User: What chemical problem does this site on the TfoX N-terminal domain-containing protein from Micrococcales pose for a minibinder?

Target sequence: MDAAGEELADRVRALLTFGGDVEEKRMFGTRAFLVDGHILVGARSGGVLLVRVQEENGAALVTRPGVATAVMGPRTMGTGWLDVSPSATADDEALAFWLDVAREDASGLH

Starting binder: SEERLVRAYDELFEGLADVFREEIRRFGVRRFTDEDKYEFLREVAARPEQNENFPTFLRAFRRFLRRKAEQ

Computed backbone of the complex, before any changes:
């Protein structure tokens, strides 16, 4: 993973300051942040944030600037998986918004 | 833990189900059960550093399918 992705991972780690165990694993070219074995978010090359959401919520969120349905290998995923551009997470408040989205949707997904 | 990592891989596997279904077809595996899926997912979870990206994960799945096709 490039320097931008590693920097994003550092920022995510700093903002995920609690609560249940958060595990980090390299998966599918991302630094994935797992809560109880479920993917919350991931840091990808180029500083792209992977965000796991409920599919209906993702369909609404994907219309935002800098947000697209994630691409994994040859597949564009469903709207439950979002790629969020570096510009959309440029400051910590913007990044925290996406982490909160992931945390909120995680309780409904699992 | 390995159980937690298996759950994470399962989530990604299901999100890519059509890709893996096509591989199952190409390798001539007539029956691919949930037990087969979890057997595979446990194998990759036991060696996560060897399956860090999609190409390596897919190669591992293809090796697994070759074994199943021989059964």
């Amino acid at each position: 993973m490039d320097a931008a992705g590693e920097e994003l991972a550092d920022r995510v780690r700093a903002l995920l300051t609690f609560g249940g165990d958060v595990e980090e694993k390299r998966m599918f070219g991302t630094r994935a942040f797992l809560v109880d074995g479920h993917i919350l978010v991931g840091a990808r090359s180029g500083g792209v944030l992977l965000v796991r959401v409920q599919e209906e919520n993702g369909a609404a969120l994907v219309t935002r600037p800098g947000v697209a349905t994630a691409v994994m290998g040859p597949r564009t995923m469903g709207t439950g998986w979002l790629d969020v551009s570096p510009s959309a997470t440029a400051d910590d408040e913007a990044l925290a918004f996406w982490l909160d989205v992931a945390r909120e949707d995680a309780s409904g997904l699992h | 833990s390995e159980e937690r990592l298996v759950r994470a891989y399962d989530e990604l596997f299901e999100g890519l189900a059509d890709v893996f279904r096509e591989e199952i077809r190409r390798f001539g595996v007539r029956r691919f059960t949930d037990e087969d899926k979890y057997e595979f997912l446990r194998e990759v979870a036991a060696r996560p550093e060897q399956n860090e990206n999609f190409p390596t994960f897919l190669r591992a799945f293809r090796r697994f399918l070759r074994r199943k096709a021989e059964q």

Model: The binder has to cover hydrophobic side chains spread over strands and loops, including the target's M27, F28, I39, M72 and W81, while accommodating nearby charges such as D36 and R75. All structures and outcomes here are computed predictions, not binding measurements. Each variant is compared with the reference, the best design so far.

User: What does L to A at position 16 do? This leucine in the binder's first helix touches the target's F28, M72, R75 and M77.

Model: It is expected to hurt. The model finds no reliable placement for the binder, perhaps because alanine is too short to reach those neighbors.

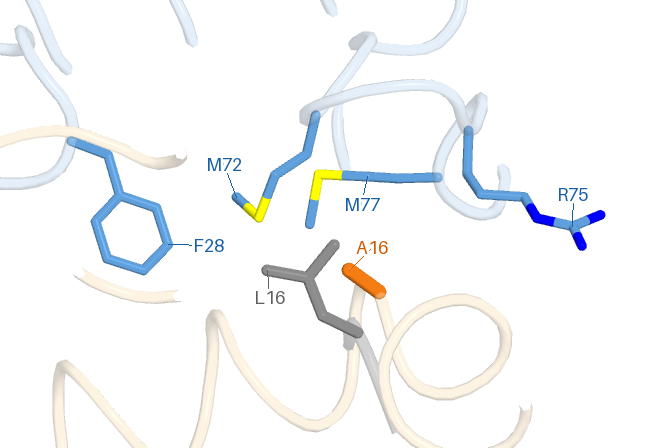
L to A at position 16 near the target's F28, M72, R75 and M77, with the old side chain gray, the new one orange and target residues blue. Only one of the repeated predictions is pictured each time, with dashes for its possible hydrogen bonds; the description keeps to bonds found in a majority of the models.

User: And F to R at position 54, in the fourth helix, where the ring rests against the target's G73 and P74?

Model: This variant is expected to be a much weaker binder, with no dependable pose. A flexible, charged side chain probably substitutes poorly for a flat ring on that loop.

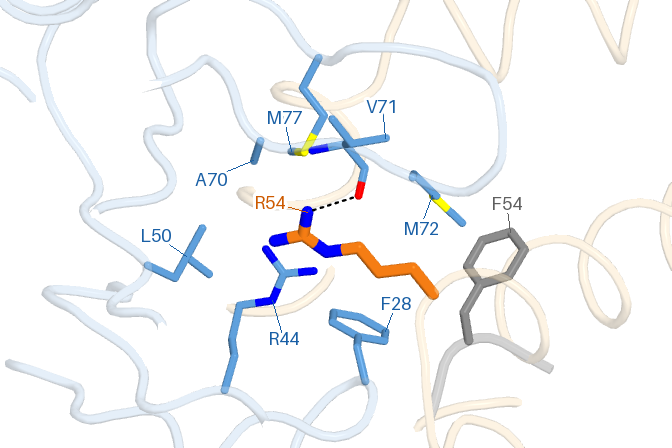
F to R at position 54, with the target's F28, M72 and M77.

User: What about A to F at position 8, D to K at 18 and F to Y at 57? A8 touches the target's M27 and L34 and forms a backbone hydrogen bond with G37. D18 pairs with the target's R75, and F57 meets its F28.

Model: Together they are expected to hurt badly, and the docking becomes uncertain. Crowding at position 8 or repulsion between the lysine and R75 could contribute, but neither is isolated.

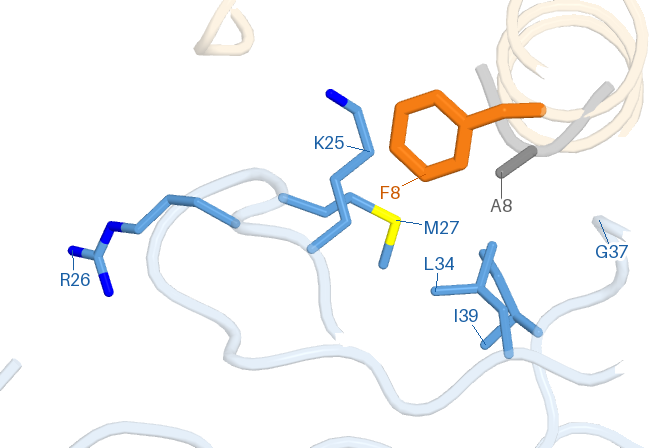
A to F at position 8, with the target's M27, L34 and G37.

User: Suppose we make R to E at position 4, R to F at 7 and Y to S at 9? Both arginines form salt bridges with the target's D36, and Y9 lies against its M27.

Model: A far weaker binder is expected, with no trustworthy pose. Removing both positive charges and adding a negative one beside D36 may be costly, as may losing the tyrosine ring.

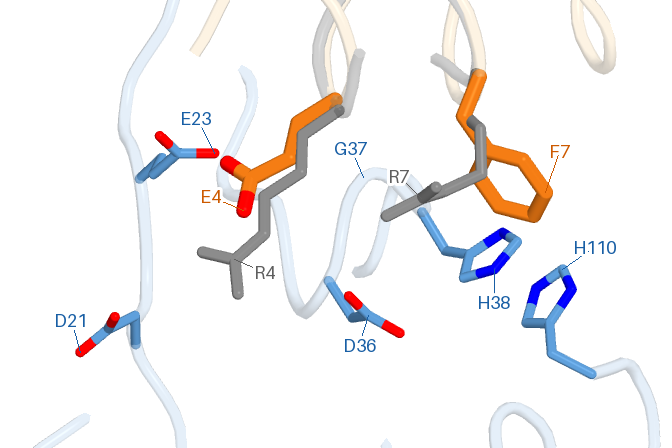
R to F at position 7 and R to E at 4, laid onto the reference pose near the target's E23, D36 and H38.

User: How about V to L at position 19 with F to I at 54? The valine touches the target's R75, and the ring its G73 and P74.

Model: The pair is expected to hurt. L19 still reaches R75, while I54 meets the target's F28, M72 and G73 but misses P74. The binder's R7 also loses its salt bridge to D36. Either edit could be responsible.

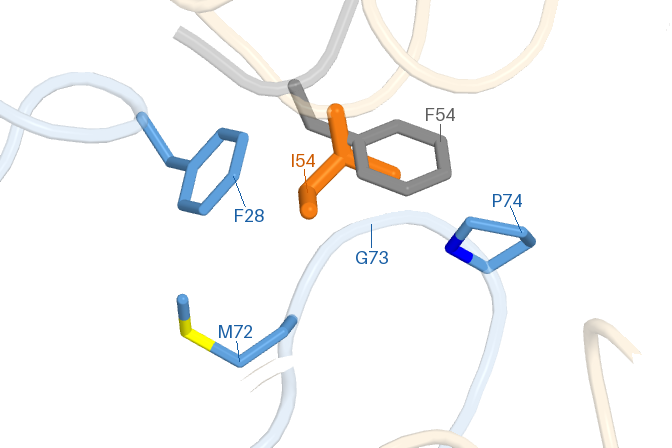
F to I at position 54, with the target's F28, M72, G73 and P74.

User: What happens with D to M at position 18, which replaces the aspartate paired with the target's R75?

Model: Expect a weaker binder. Methionine only grazes R75, and the binder's E52 loses contact with the target's R26. The missing charge pair may contribute, though the cost could also lie in methionine itself.

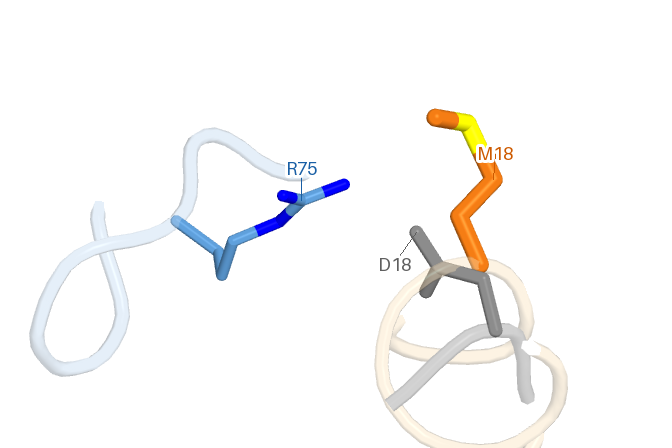
D to M at position 18, beside the target's R75.

User: Take R to S at position 7, L to N at 16 and D to W at 18. The old residues meet the target's D36, its F28 and M72 patch, and its R75, respectively.

Model: These are expected to hurt greatly, leaving the binder without a clear position. Two salt bridges and a hydrophobic side chain go at once, so the cause cannot be narrowed down.

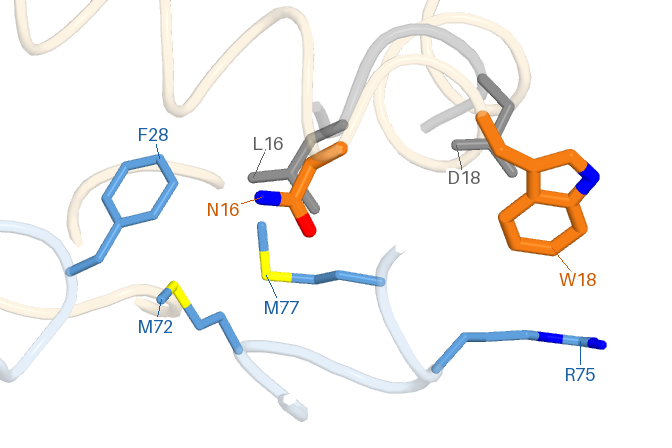
L to N at position 16 and D to W at 18, near the target's F28, M72, R75 and M77.

User: And L to A at position 5 with R to K at 7? L5 touches the target's K25 and M27, while R7 binds both the side chain and backbone of its D36.

Model: The variant is expected to be a weaker binder, and its pose is unresolved. Lysine keeps the charge but has different hydrogen-bonding geometry, and alanine offers less surface. Either might matter.

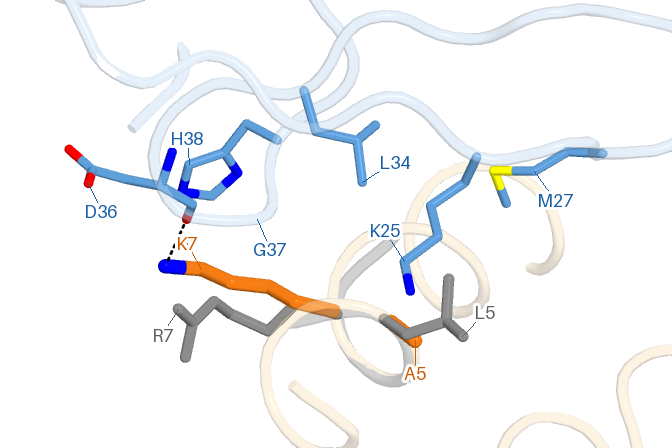
R to K at position 7 and L to A at 5, near the target's K25, M27 and D36.

User: What does F to I at position 54 do alone, replacing the ring on the target's G73 and P74?

Model: It is expected to hurt, and no convincing pose emerges. Since arginine also fares poorly here, the ring's shape seems to matter beyond its hydrophobicity.

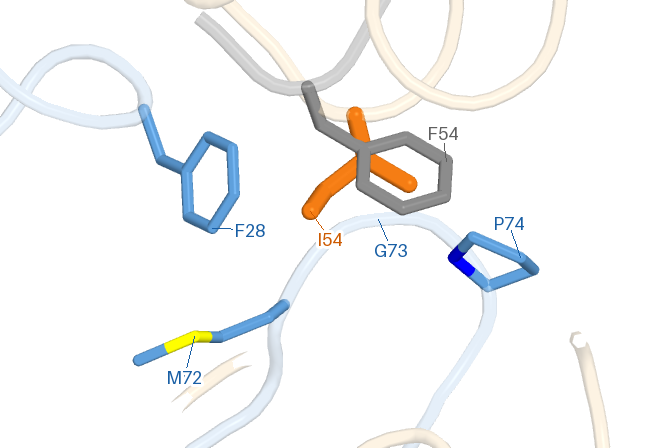
F to I at position 54, near the target's M72, G73 and P74.

User: Consider R to I at position 7, D to A at 18 and E to D at 52. R7 and D18 pair with the target's D36 and R75. E52 touches its R26 and forms backbone hydrogen bonds with F28 and G29.

Model: Predicted binding is about unchanged, so the reference stays. I7 still touches the target's G37 and H38, while A18 has no lasting contact. D52 keeps the backbone bonds and gains a salt bridge with R26, and the binder's R4 gains one with the target's E23. These may offset the two lost bridges, which are evidently not indispensable.

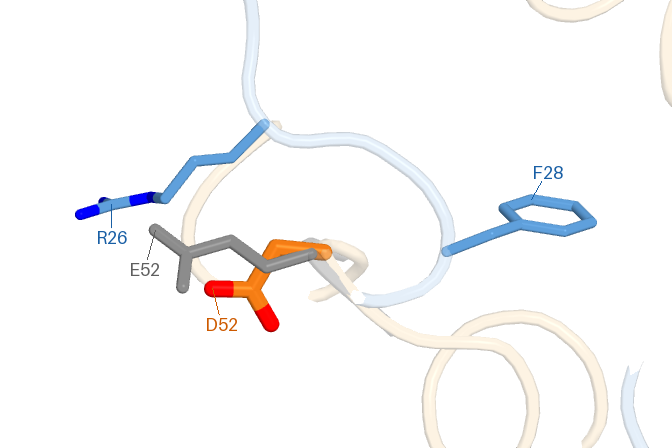
E to D at position 52, with the target's R26 and F28.

User: What of S to E at position 1, L to P at 5 and L to I at 16? S1 hydrogen-bonds through its backbone to the target's E23, L5 touches its K25 and M27, and L16 its F28 and M72 patch.

Model: A much weaker binder is expected, with no settled placement. Glutamate could repel E23, proline could disturb the helix, or isoleucine could fit poorly.

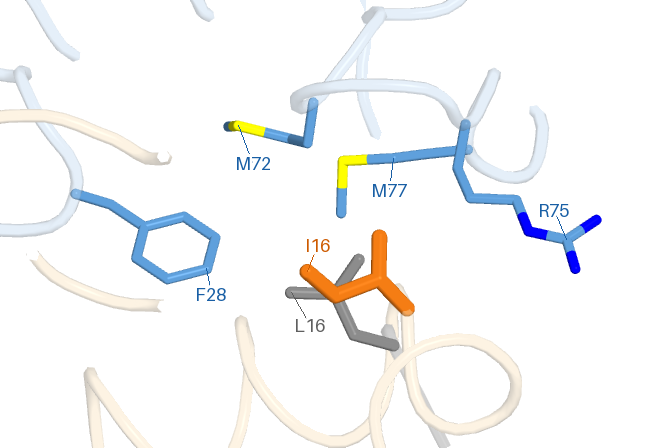
L to I at position 16, among the target's F28, M72, R75 and M77.

User: And A to P at position 8 with L to I at 12? A8 contacts the target's M27, L34 and G37, and L12 its M27, F28, I39 and W81.

Model: This is expected to be a stronger binder and becomes the reference. P8 gives up the backbone hydrogen bond but nestles against M27, L34, G37 and I39. I12 keeps all its neighbors except M27. The binder's E11 gains a hydrogen bond to the target's H38, and its N51 a backbone bond to F28. Closer packing may explain the gain, but the two edits share the credit.

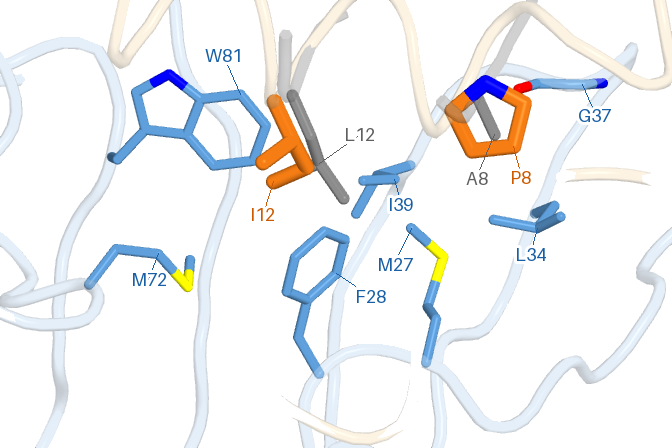
L to I at position 12 and A to P at 8, with the target's M27, F28, L34, I39 and W81.

User: What about R to H at position 4 and E to H at 11? R4 pairs with the target's D36. E11 hydrogen-bonds to its H38 and I39 backbone and touches W81.

Model: They are expected to hurt severely, and the pose becomes unreliable. Mostly neutral histidine probably replaces neither charged group well, though the effects cannot be separated.

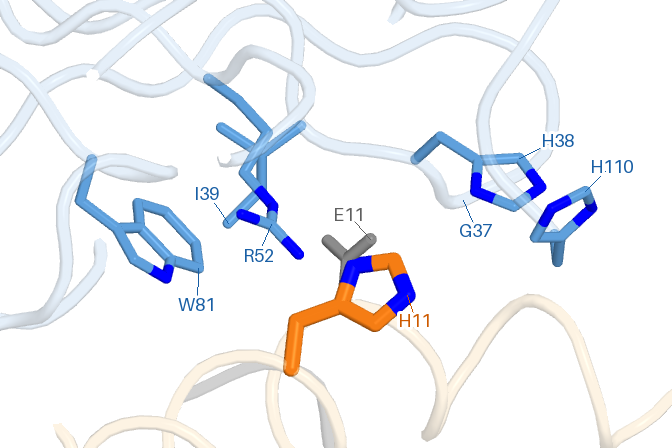
E to H at position 11, near the target's H38, I39, R52 and W81.

User: And E to D at position 11, with those same contacts to the target's H38, I39 and W81 at stake?

Model: That is expected to help, and D11 is carried forward. It keeps all three contacts and forms a salt bridge with the target's R52, as glutamate does in the starting design. The shorter side chain may hold the carboxylate in a better position, with less flexibility to lose.

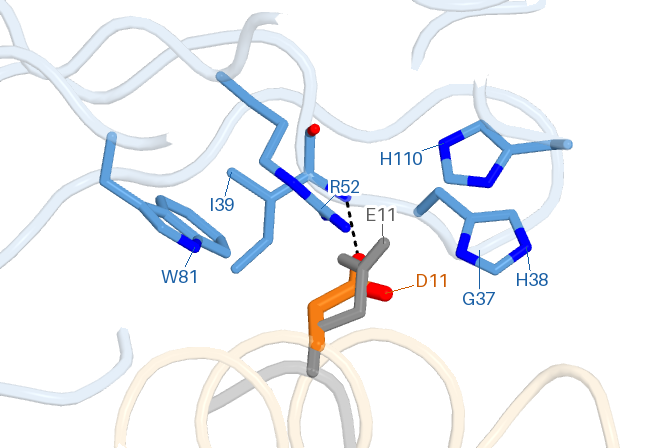
E to D at position 11, with the target's H38, I39, R52 and W81.

User: How do R to S at position 4 and R to E at 7 fare? The arginines now pair with the target's E23 and D36, respectively.

Model: The variant is expected to be a weaker binder. S4 just brushes the target's G37, and E7 touches G37 and H38 but leaves D36. This acidic edge probably prefers some positive charge opposite it.

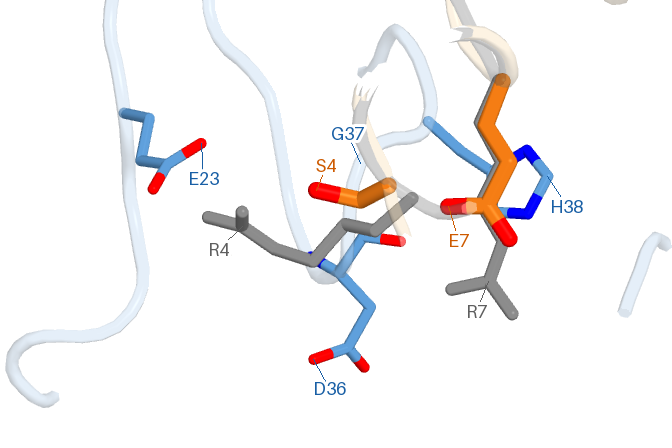
R to E at position 7 and R to S at 4, near the target's E23, D36, G37 and H38.

User: What does P to A at position 8 do? The proline contacts the target's M27, L34, G37 and I39.

Model: It is expected to hurt a great deal. Alanine regains the backbone bond to G37 and still touches the other three, but the binder's R7 loses packing against D36, and its D11 against H38. This isolates proline's value, which may lie in how its rigid ring seats the helix.

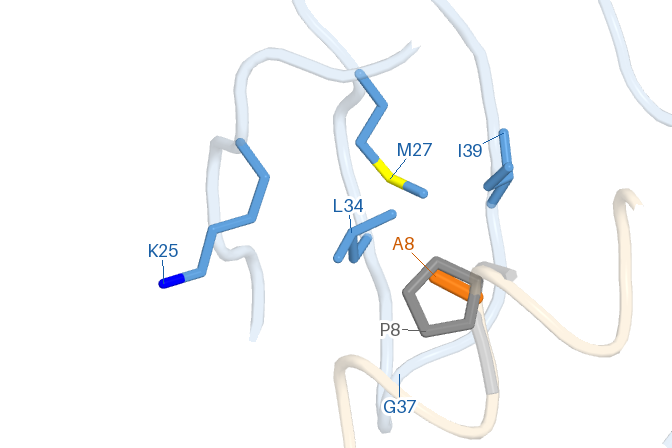
P to A at position 8, with the target's M27, L34, G37 and I39.

User: Suppose P to A at position 8 comes with D to E at 11 and I to T at 24? P8 and D11 contact the target strand around I39, while I24 has no consistent target contact.

Model: A far weaker binder is expected. A8 no longer reaches the target's I39, E11 lacks the contacts with its H38, and T24 stays off the interface. Losing proline could be enough to explain this, so threonine's effect is unknown.

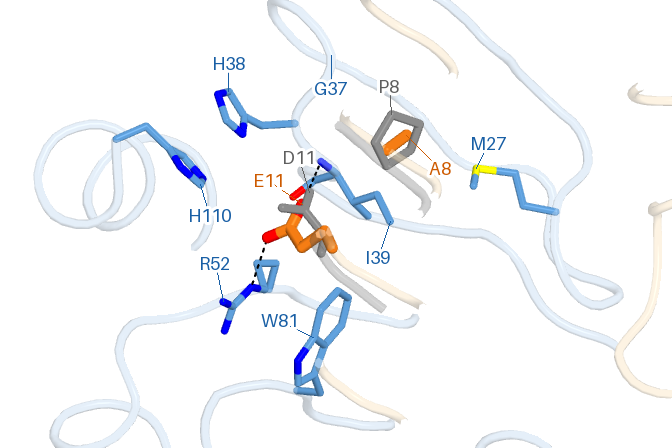
D to E at position 11 and P to A at 8, near the target's M27, H38, I39 and W81.

User: What about L to Q at position 16, V to G at 19 and N to A at 51? L16 now touches the target's M72 and M77, V19 its R75, and N51 its F28, including a backbone hydrogen bond.

Model: The combination is expected to help and becomes the reference. Q16 hydrogen-bonds to the R75 backbone and lies against R75 and M77. G19 hardly reaches R75, and A51 keeps both interactions with F28. The binder's E22 gains a salt bridge with R75, and its I12 reaches M72. Glutamine may combine leucine's reach with a useful polar tip, but no edit is isolated.

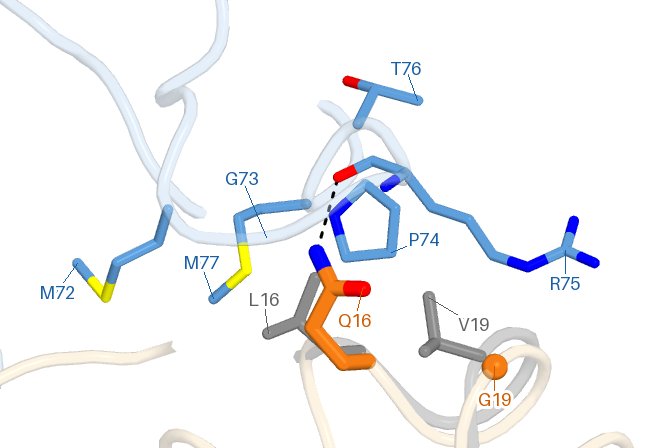
L to Q at position 16 and V to G at 19, near the target's M72, R75 and M77.

User: Which design is best overall?

Model: This last variant, which carries P8, D11, I12, Q16, G19 and A51. It has a confidently modelled interface and is expected to be a much stronger binder than the start.

Final binder: SEERLVRPYDDIFEGQADGFREEIRRFGVRRFTDEDKYEFLREVAARPEQAENFPTFLRAFRRFLRRKAEQ

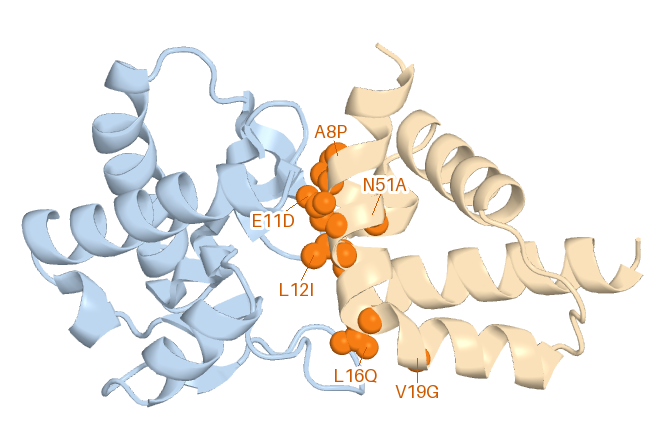
The final complex, with the target pale blue, the binder pale orange and side chains that differ from the start as orange spheres.

User: So what does this target want from a binder?

Model: The predictions favor proline at binder position 8 against the target's M27, L34, G37 and I39, and a short acid at 11 by its H38 and I39 backbone. They favor a branched hydrophobic residue at 12 against the target's F28, I39 and W81, and phenylalanine at 54 on its G73 and P74. Binder positions 51 and 52 supply backbone hydrogen bonds to the F28 loop, while the rings of Y9 and F57 touch F28 itself.

Less firmly, they favor leucine or glutamine at 16, and positive charge at 4 and 7 facing the target's E23 and D36. They argue against alanine at 8 or 16, methionine at 18, replacing the ring at 54 with isoleucine or arginine, and removing both arginines at 4 and 7 together.